Biochemist: What surface of the target does this antibody Fv cover?

Structural biologist: A mostly helical patch on an ArsR family transcriptional regulator from Pseudomonadota, with both hydrophobic and charged side chains. The structures and binding effects are all computed rather than measured, so they may be mistaken.

Biochemist: The target sequence is: MTYSESVAADRRLLILRALRESHEYTAAARLLRVFLGSFGRPVSADLVESELAWLAEQGLVTIRAGGETIATLTPRGADAANGLTRVPGVRRPEPGE

The starting Fv is: VH: QVQLQESGPGLVKPSETLSLTCTVSGFIKYLDQFHWVRQAPGKGLEWLGVILSNGYTNYNTPFTSRLTISVDTSKNQFSLKLSSVTAADTAVYYCARSYILAIDHWGQGTLVTVSS VL: EIVLTQSPDFQSVTPKEKVTITCRASQSLDELIHWYQQKPDQSPKLLIKHTTTLQSGIPSRFSGSGSGTDFTLTINSLEAEDAATYYCQQVNKLPYTFGQGTKLEIK

Co-folded model of the target and the binder:
Amino acid sequence: MTYSESVAADRRLLILRALRESHEYTAAARLLRVFLGSFGRPVSADLVESELAWLAEQGLVTIRAGGETIATLTPRGADAANGLTRVPGVRRPEPGE
Amino acid sequence: QVQLQESGPGLVKPSETLSLTCTVSGFIKYLDQFHWVRQAPGKGLEWLGVILSNGYTNYNTPFTSRLTISVDTSKNQFSLKLSSVTAADTAVYYCARSYILAIDHWGQGTLVTVSS
Amino acid sequence: EIVLTQSPDFQSVTPKEKVTITCRASQSLDELIHWYQQKPDQSPKLLIKHTTTLQSGIPSRFSGSGSGTDFTLTINSLEAEDAATYYCQQVNKLPYTFGQGTKLEIK
């Protein structure tokens, strides 16, 4: 796994965990971007949109498009966030995480 | 249900290190962020810094050389050390928890007086 | 650093009146601003998160609005227990910052 693949895998796990902790398992892409920055992972708006599209393709989130992208965690996405399902391209949570 | 309680000495001499501990009751979630905020007597709130569950910290710019925030997960505690204190550091110190960026739990606050 | 300037600094108000407190940011925010209430000798309490969302347990007379650089907290029918100092906070960019506070007193 390359460094960039490892960084992306970690970012995707953090997105899923942020949604798991969000009201109704739902958050706007804008909030997720700011949240990633607060964890030392600043990213562009375009990259967050791309990551959400990738996560949706994997069945880990659903996306509602409009003026702003809104993501909602799926049951499979929650399992990935908890480490109960292995998804290539998403980092596996460590014990106690 | 998270509850926070500050503890530490209420009096610190100038040039010494102010040291406080925040004890967290309840379950700490991975995305919880823990903050220190202070308030000088009669003044507004001042954000000092934050520590994340992974140990990553961010400090307010004026404090980057003097402030250390750390966590002891085995004791459910996080701490503040502020070195080289002066009378300007006299304040009520709050520990706090944010959840998805909003601080929804505050400790009761502890007054620390810096006096020679 | 994002500076938040509140207005007014102080206001003496009569019960049942509508009160508006403003918070102006030195640069545009993505609606990631919070409002806190602090009564004398107490810790701050979250009132409004993310510009408009009322925190659980907060009376509906409180509301928030705004976008860009201009944000407001409104108390539609002031009650005596609302005498407090109110702070806005931005979390759009580190370091996080608070406004200087607005003190409301009952006349």
């Amino acid at each position: 796994m390359t460094y960039s693949e490892s960084v992306a895998a970690d970012r995707r796990l953090l997105i899923l965990r942020a949604l798991r902790e969000s009201h109704e398992y739902t958050a706007a892409a804008r909030l997720l971007r700011v949240f990633l920055g607060s964890f030392g992972r600043p990213v562009s708006a375009d990259l967050v949109e791309s990551e959400l599209a990738w996560l949706a393709e994997q069945g880990l989130v659903t996306i509602r498009a409009g003026g702003e992208t809104i993501a909602t965690l799926t049951p499979r996405g929650a399992d990935a966030a908890n480490g109960l399902t292995r998804v290539p391209g998403v980092r596996r949570p460590e014990p106690g995480e | 249900q998270v509850q926070l309680q500050e503890s530490g000495p209420g009096l610190v001499k100038p040039s010494e290190t102010l040291s406080l501990t925040c004890t967290v009751s309840g379950f700490i979630k991975y995305l919880d962020q823990f903050h220190w905020v202070r308030q000088a007597p009669g003044k507004g709130l001042e954000w000092l810094g934050v520590i994340l569950s992974n140990g990553y910290t961010n400090y307010n710019t004026p404090f980057t050389s003097r402030l250390t925030i750390s966590v002891d997960t085995s004791k459910n505690q996080f701490s503040l050390k502020l070195s080289s204190v002066t009378a300007a550091d006299t304040a009520v110190y709050y520990c706090a928890r944010s959840y998805i960026l909003a601080i929804d739990h505050w400790g009761q606050g502890t007054l620390v007086t810096v006096s020679s | 650093e994002i500076v938040l300037t509140q207005s007014p600094d102080f206001q003496s108000v009569t019960p049942k009146e509508k009160v508006t407190i403003t918070c102006r940011a030195s640069q545009s925010l993505d609606e990631l601003i919070h409002w806190y209430q602090q009564k004398p000798d107490q810790s701050p309490k979250l009132l409004i998160k993310h510009t408009t969302t009322l925190q659980s347990g907060i009376p509906s007379r409180f509301s928030g609005s705004g976008s860009g650089t201009d944000f407001t907290l409104t108390i539609n029918s002031l009650e005596a227990e609302d005498a407090a100092t109110y702070y806005c906070q931005q979390v759009n960019k580190l370091p996080y910052t608070f406004g200087q506070g607005t003190k409301l007193e009952i006349k």

Numbering is sequential along each chain. Binder residues carry HC or LC, for heavy or light chain, and unprefixed residues are the target's.

HC Leu52 rests against Phe39. Is binding enhanced by HC L52F?

Structural biologist: No, it is predicted to be diminished. The complex cannot be modelled reliably, so it is only a guess that the ring is too bulky.

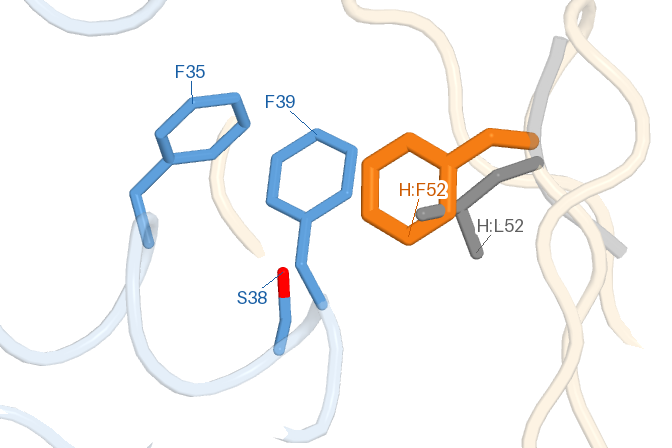
HC L52F, with the old side chain gray, the new one orange, and target Phe35, Ser38 and Phe39 blue. These views use one predicted model apiece and draw its polar contacts as dashes; only those that persist from model to model count as bonds in the text.

Biochemist: HC Leu31 nestles among Arg17, Ala18, Glu21, Phe35 and Phe39. True or false: HC L31F weakens binding.

Structural biologist: True, by prediction. No dependable structure emerges, but such an enclosed site may lack room for phenylalanine.

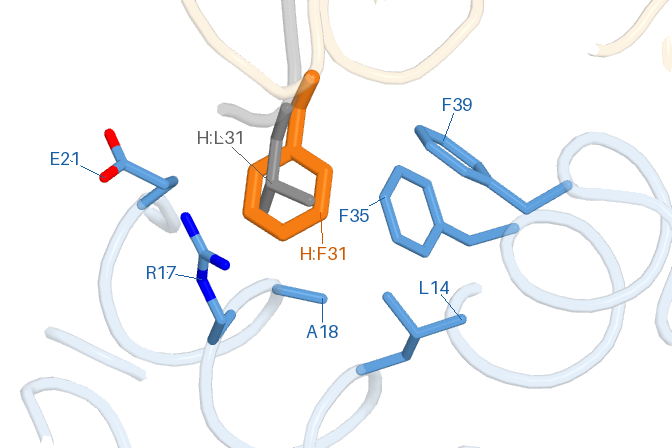
HC L31F amid target Arg17, Ala18, Glu21, Phe35 and Phe39.

Biochemist: HC Gln33 hydrogen-bonds to Ser38. Which way does affinity move with HC Q33I?

Structural biologist: Downward, as computed. The binding geometry is uncertain, though an isoleucine side chain cannot make that bond.

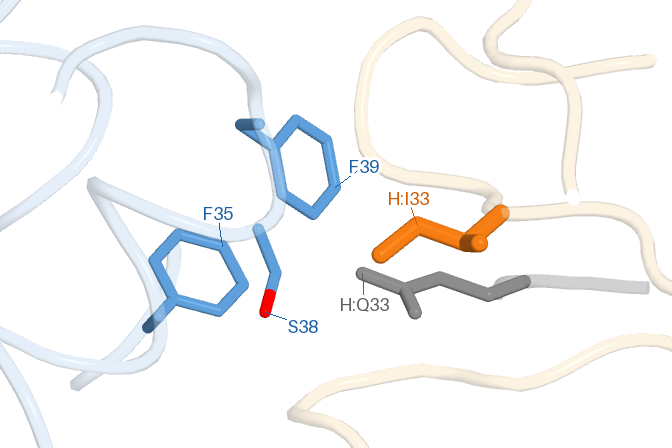
HC Q33I beside target Phe35, Ser38 and Phe39.

Biochemist: LC Glu31 only grazes Arg30. Would LC E31D disrupt binding?

Structural biologist: No, predicted binding looks undisturbed. Aspartate keeps the charge and the marginal contact, which probably explains it. The replacement is not kept.

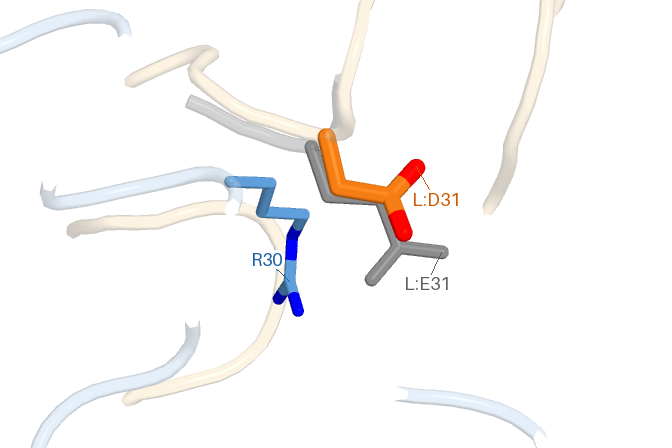
LC E31D near target Arg30.

Biochemist: HC Tyr30 lies against Arg17 and Glu97, HC Gln33 bonds to Ser38, and HC Tyr99 hydrogen-bonds to Glu21's side chain and backbone. Is HC Y30E/Q33W/Y99H stronger or weaker than the incumbent, our best design so far?

Structural biologist: Weaker in the prediction, with no trustworthy structure. Three contacting residues change together, so none can be singled out. The starting design remains the incumbent.

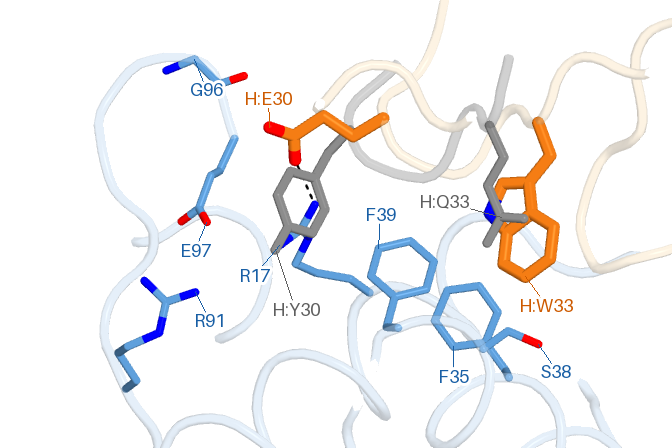
HC Y30E/Q33W with target Arg17, Ser38, Phe39 and Glu97.

Biochemist: LC Leu32 touches the target's Leu31 and Val34. Does LC L32I enhance binding?

Structural biologist: Yes, predicted binding is enhanced, making this the incumbent. Isoleucine keeps both partners, and HC Ile100 gains contact with Phe35. Branching nearer the backbone may seat the hydrophobic surfaces more snugly.

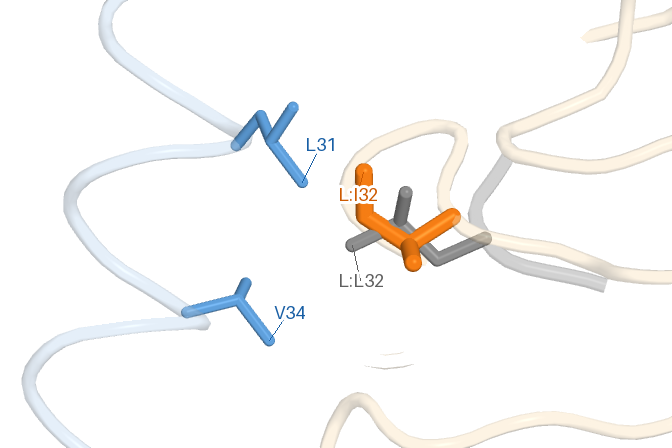
LC L32I with target Leu31 and Val34.

Biochemist: LC Leu94 has no consistent contact with the target. True or false: LC L94F weakens binding.

Structural biologist: False, it is predicted to bind more strongly, and it carries forward. The ring reaches Ser38, while LC Asp30 gains a salt bridge to Arg33. The larger side chain plausibly fills unused space.

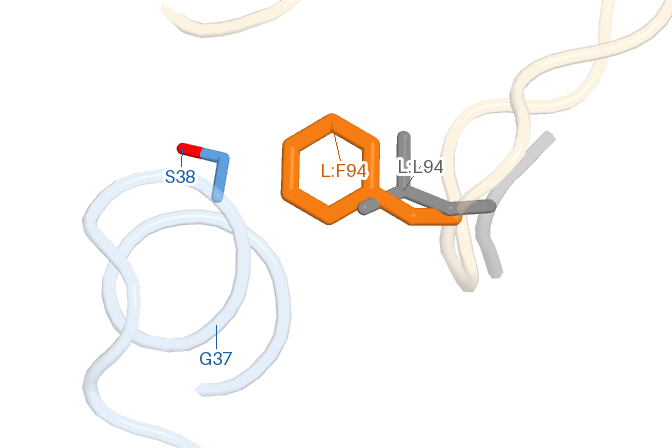
LC L94F near target Gly37 and Ser38.

Biochemist: Besides that salt bridge, LC Asp30 contacts Arg30 and Val34. Where does affinity go with LC D30W?

Structural biologist: Downward, in the model. Tryptophan lies against Arg30 and Arg33 but gives up the salt bridge and the Val34 contact. These arginines seem to prefer an acid to a large ring.

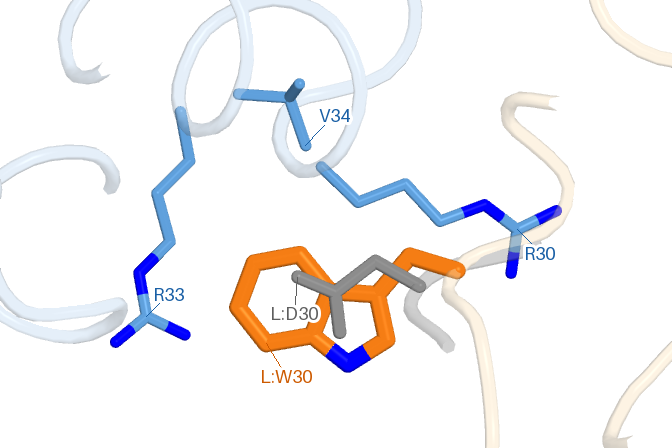
LC D30W with target Arg30, Arg33 and Val34.

Biochemist: In the present incumbent, HC Gln33 bonds to Ser38 and also touches Phe39. Would HC Q33I disrupt binding here?

Structural biologist: Yes, the predicted loss is large. Isoleucine still touches Phe39 but loses the hydrogen bond, and although LC Tyr96 now bonds to Ser38, that apparently cannot compensate. Glutamine's polar tip seems to be what matters.

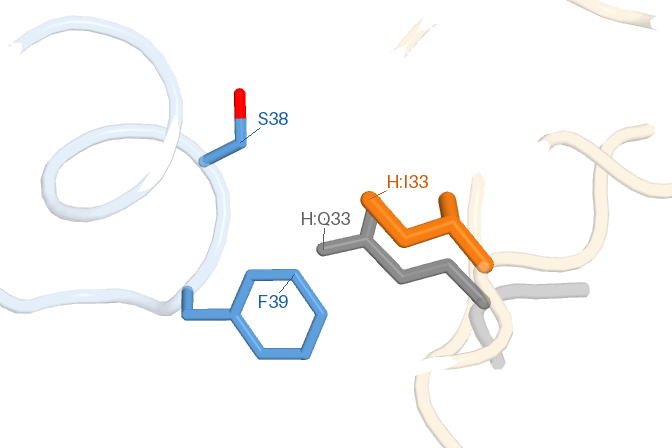
HC Q33I beside target Ser38 and Phe39.

Biochemist: HC Leu31 contacts Arg17, Phe35 and Phe39; LC Asp30 contacts Arg30, Arg33 and Val34; and LC Ile32 contacts target Leu31 and Val34. Is HC L31S with LC D30N/I32L stronger or weaker than the incumbent?

Structural biologist: Far weaker, as computed. Serine merely brushes its neighbours, asparagine loses the Arg33 salt bridge, and leucine keeps both partners. HC Phe27 gains contact with Gly96, but HC Tyr30 leaves Arg17 and HC Tyr99 loses its bond to Glu21. Lost hydrophobic burial and charge pairing could both contribute.

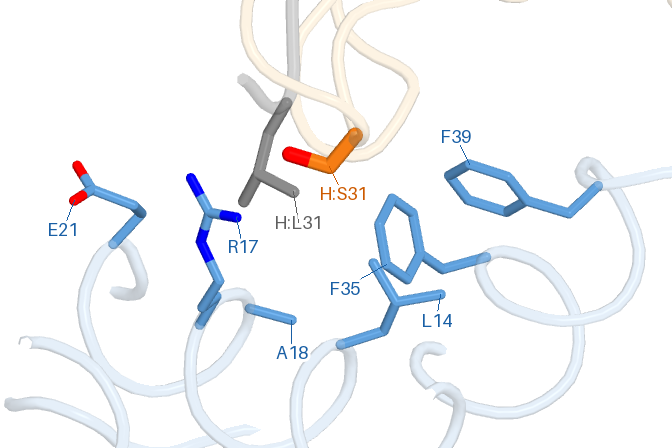
HC L31S amid target Leu14, Arg17, Phe35 and Phe39.

Biochemist: The incumbent's HC Tyr99 leans on Glu21 and hydrogen-bonds to it. Is binding enhanced by HC Y99R?

Structural biologist: Yes, enhanced in the prediction, so we keep it. Arginine stays against Glu21 and forms a salt bridge. A positive charge probably suits that carboxylate better than a neutral hydroxyl does.

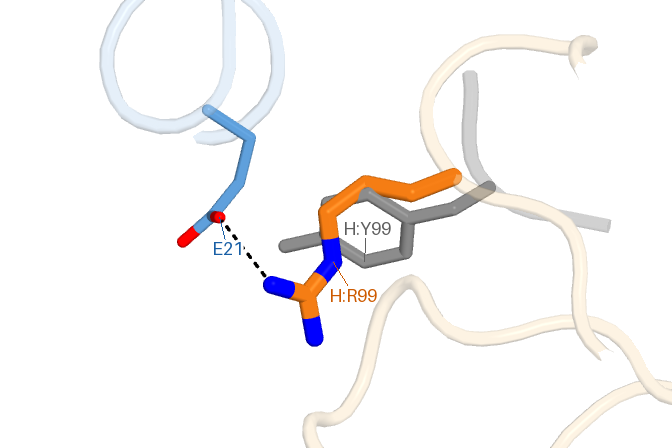
HC Y99R beside target Glu21.

Biochemist: LC Tyr96 just skims Ser38. True or false: LC Y96Q weakens binding.

Structural biologist: False; predicted binding barely shifts, and the incumbent stays. Glutamine makes no lasting contact, while HC Leu101 picks up target Leu31. The tyrosine presumably contributes little.

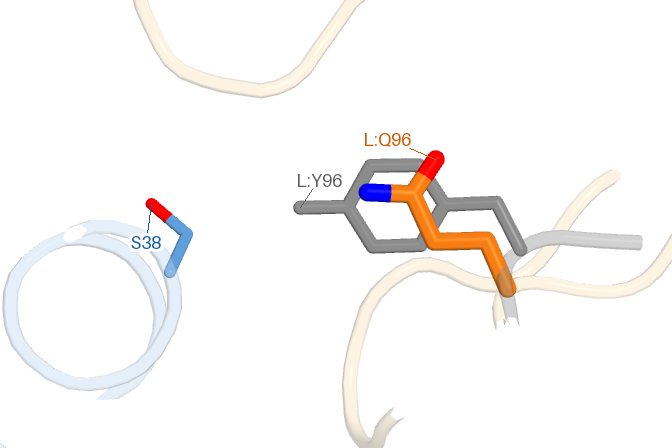
LC Y96Q near target Ser38.

Biochemist: HC Leu52 touches Phe39, LC Glu31 now forms a salt bridge with Arg30, and LC Tyr96 skims Ser38. Which way does affinity move with HC L52G plus LC E31D/Y96M?

Structural biologist: Computed affinity stays about level, so the incumbent holds. Glycine scarcely reaches Phe39, neither new LC residue holds a contact, and LC Asp30 leaves Val34. However, HC Gln33 bonds to the Ser38 backbone, and HC Asn54 meets Phe39 and bonds to its backbone. Those gains may offset the losses.

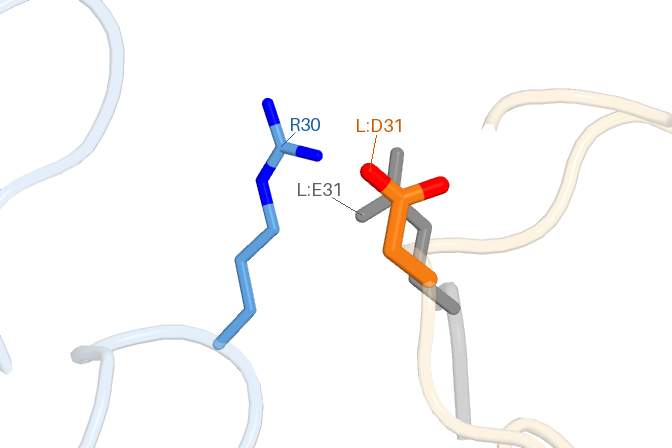
LC E31D with target Arg30.

Biochemist: HC Ser53 has no stable contact, LC Glu31 pairs with Arg30, and LC Thr53 touches His23. Would HC S53L with LC E31G/T53E disrupt binding?

Structural biologist: No, it enhances predicted binding, and all three carry forward. Yet leucine finds no steady partner, glycine only grazes Arg30, glutamate hardly meets His23, and HC Ile100 loses target Leu31. The contacts do not explain this gain.

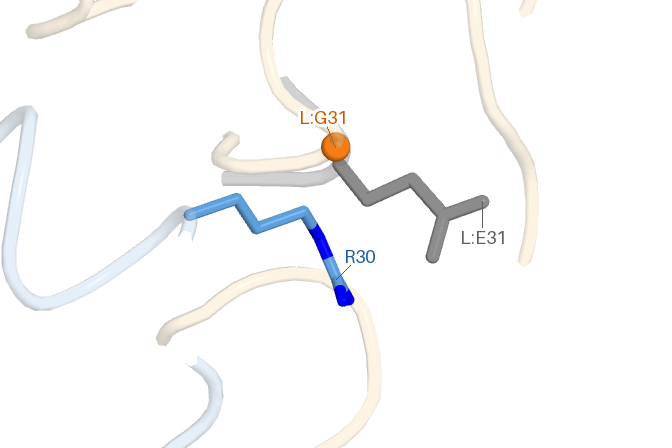
LC E31G near target Arg30.

Biochemist: HC Tyr56 covers Gly40, HC Ile100 contacts Ala18, Glu21 and Phe35, and LC His50 touches target Leu31. Is HC Y56M/I100E with LC H50I stronger or weaker than the incumbent?

Structural biologist: Weaker, by prediction. Methionine shifts to Phe39, LC Ile50 retains target Leu31, and glutamate moves to Ser22 and bonds to the His23 backbone. HC Lys29 and HC Arg99 both lose salt bridges to Glu21, though the lysine gains a bond to its backbone. HC Leu31 gains Leu14, and LC Asp30 loses a backbone hydrogen bond with Arg30. An acid may be unwelcome near Glu21 and Phe35, but this round does not isolate it.

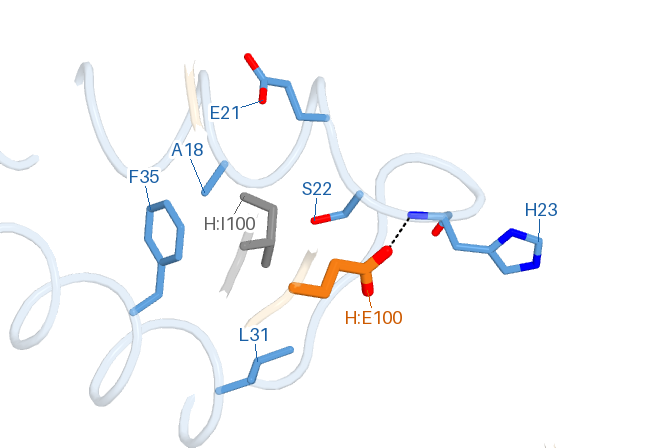
HC I100E among target Ala18, Glu21, Ser22, His23 and Phe35.

Biochemist: Which design ranks best overall?

Structural biologist: The one with HC S53L/Y99R and LC E31G/L32I/T53E/L94F. It is predicted to bind far better than the start, and its interface is modelled with confidence.

Its sequence is: VH: QVQLQESGPGLVKPSETLSLTCTVSGFIKYLDQFHWVRQAPGKGLEWLGVILLNGYTNYNTPFTSRLTISVDTSKNQFSLKLSSVTAADTAVYYCARSRILAIDHWGQGTLVTVSS VL: EIVLTQSPDFQSVTPKEKVTITCRASQSLDGIIHWYQQKPDQSPKLLIKHTTELQSGIPSRFSGSGSGTDFTLTINSLEAEDAATYYCQQVNKFPYTFGQGTKLEIK

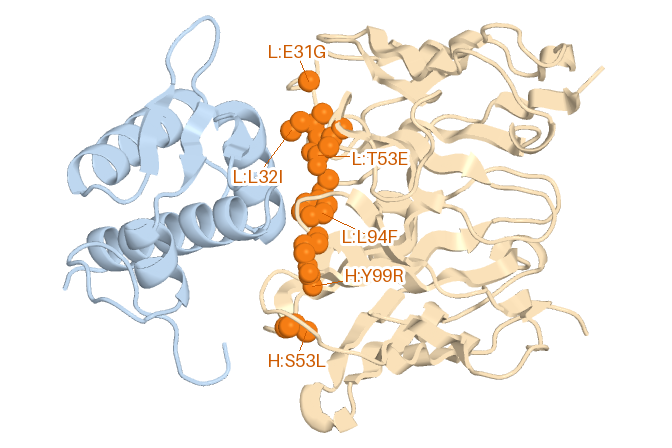
The whole final complex, with the target pale blue, the binder pale orange, and side chains that differ from the start as orange spheres.

Biochemist: So what does this target want from a binder?

Structural biologist: The predictions favor medium-sized aliphatic side chains over its hydrophobic patch: HC Leu31 on Phe35 and Phe39, HC Ile100 and HC Leu101 on Phe35, and LC Ile32 on target Leu31 and Val34. Around that patch they favor complementary charges, with HC Arg99 and HC Lys29 at Glu21, and LC Asp30 at Arg33. Ser38 is best served by a hydrogen bond from HC Gln33 and a ring at LC position 94. LC positions 31 and 96 look tolerant.

They disfavor phenylalanine at HC position 31 or 52, tryptophan at LC position 30, and especially isoleucine in place of HC Gln33. Less certainly, because the evidence comes from combined replacements, they argue against shrinking HC Leu31, neutralizing LC Asp30 or putting an acid at HC position 100.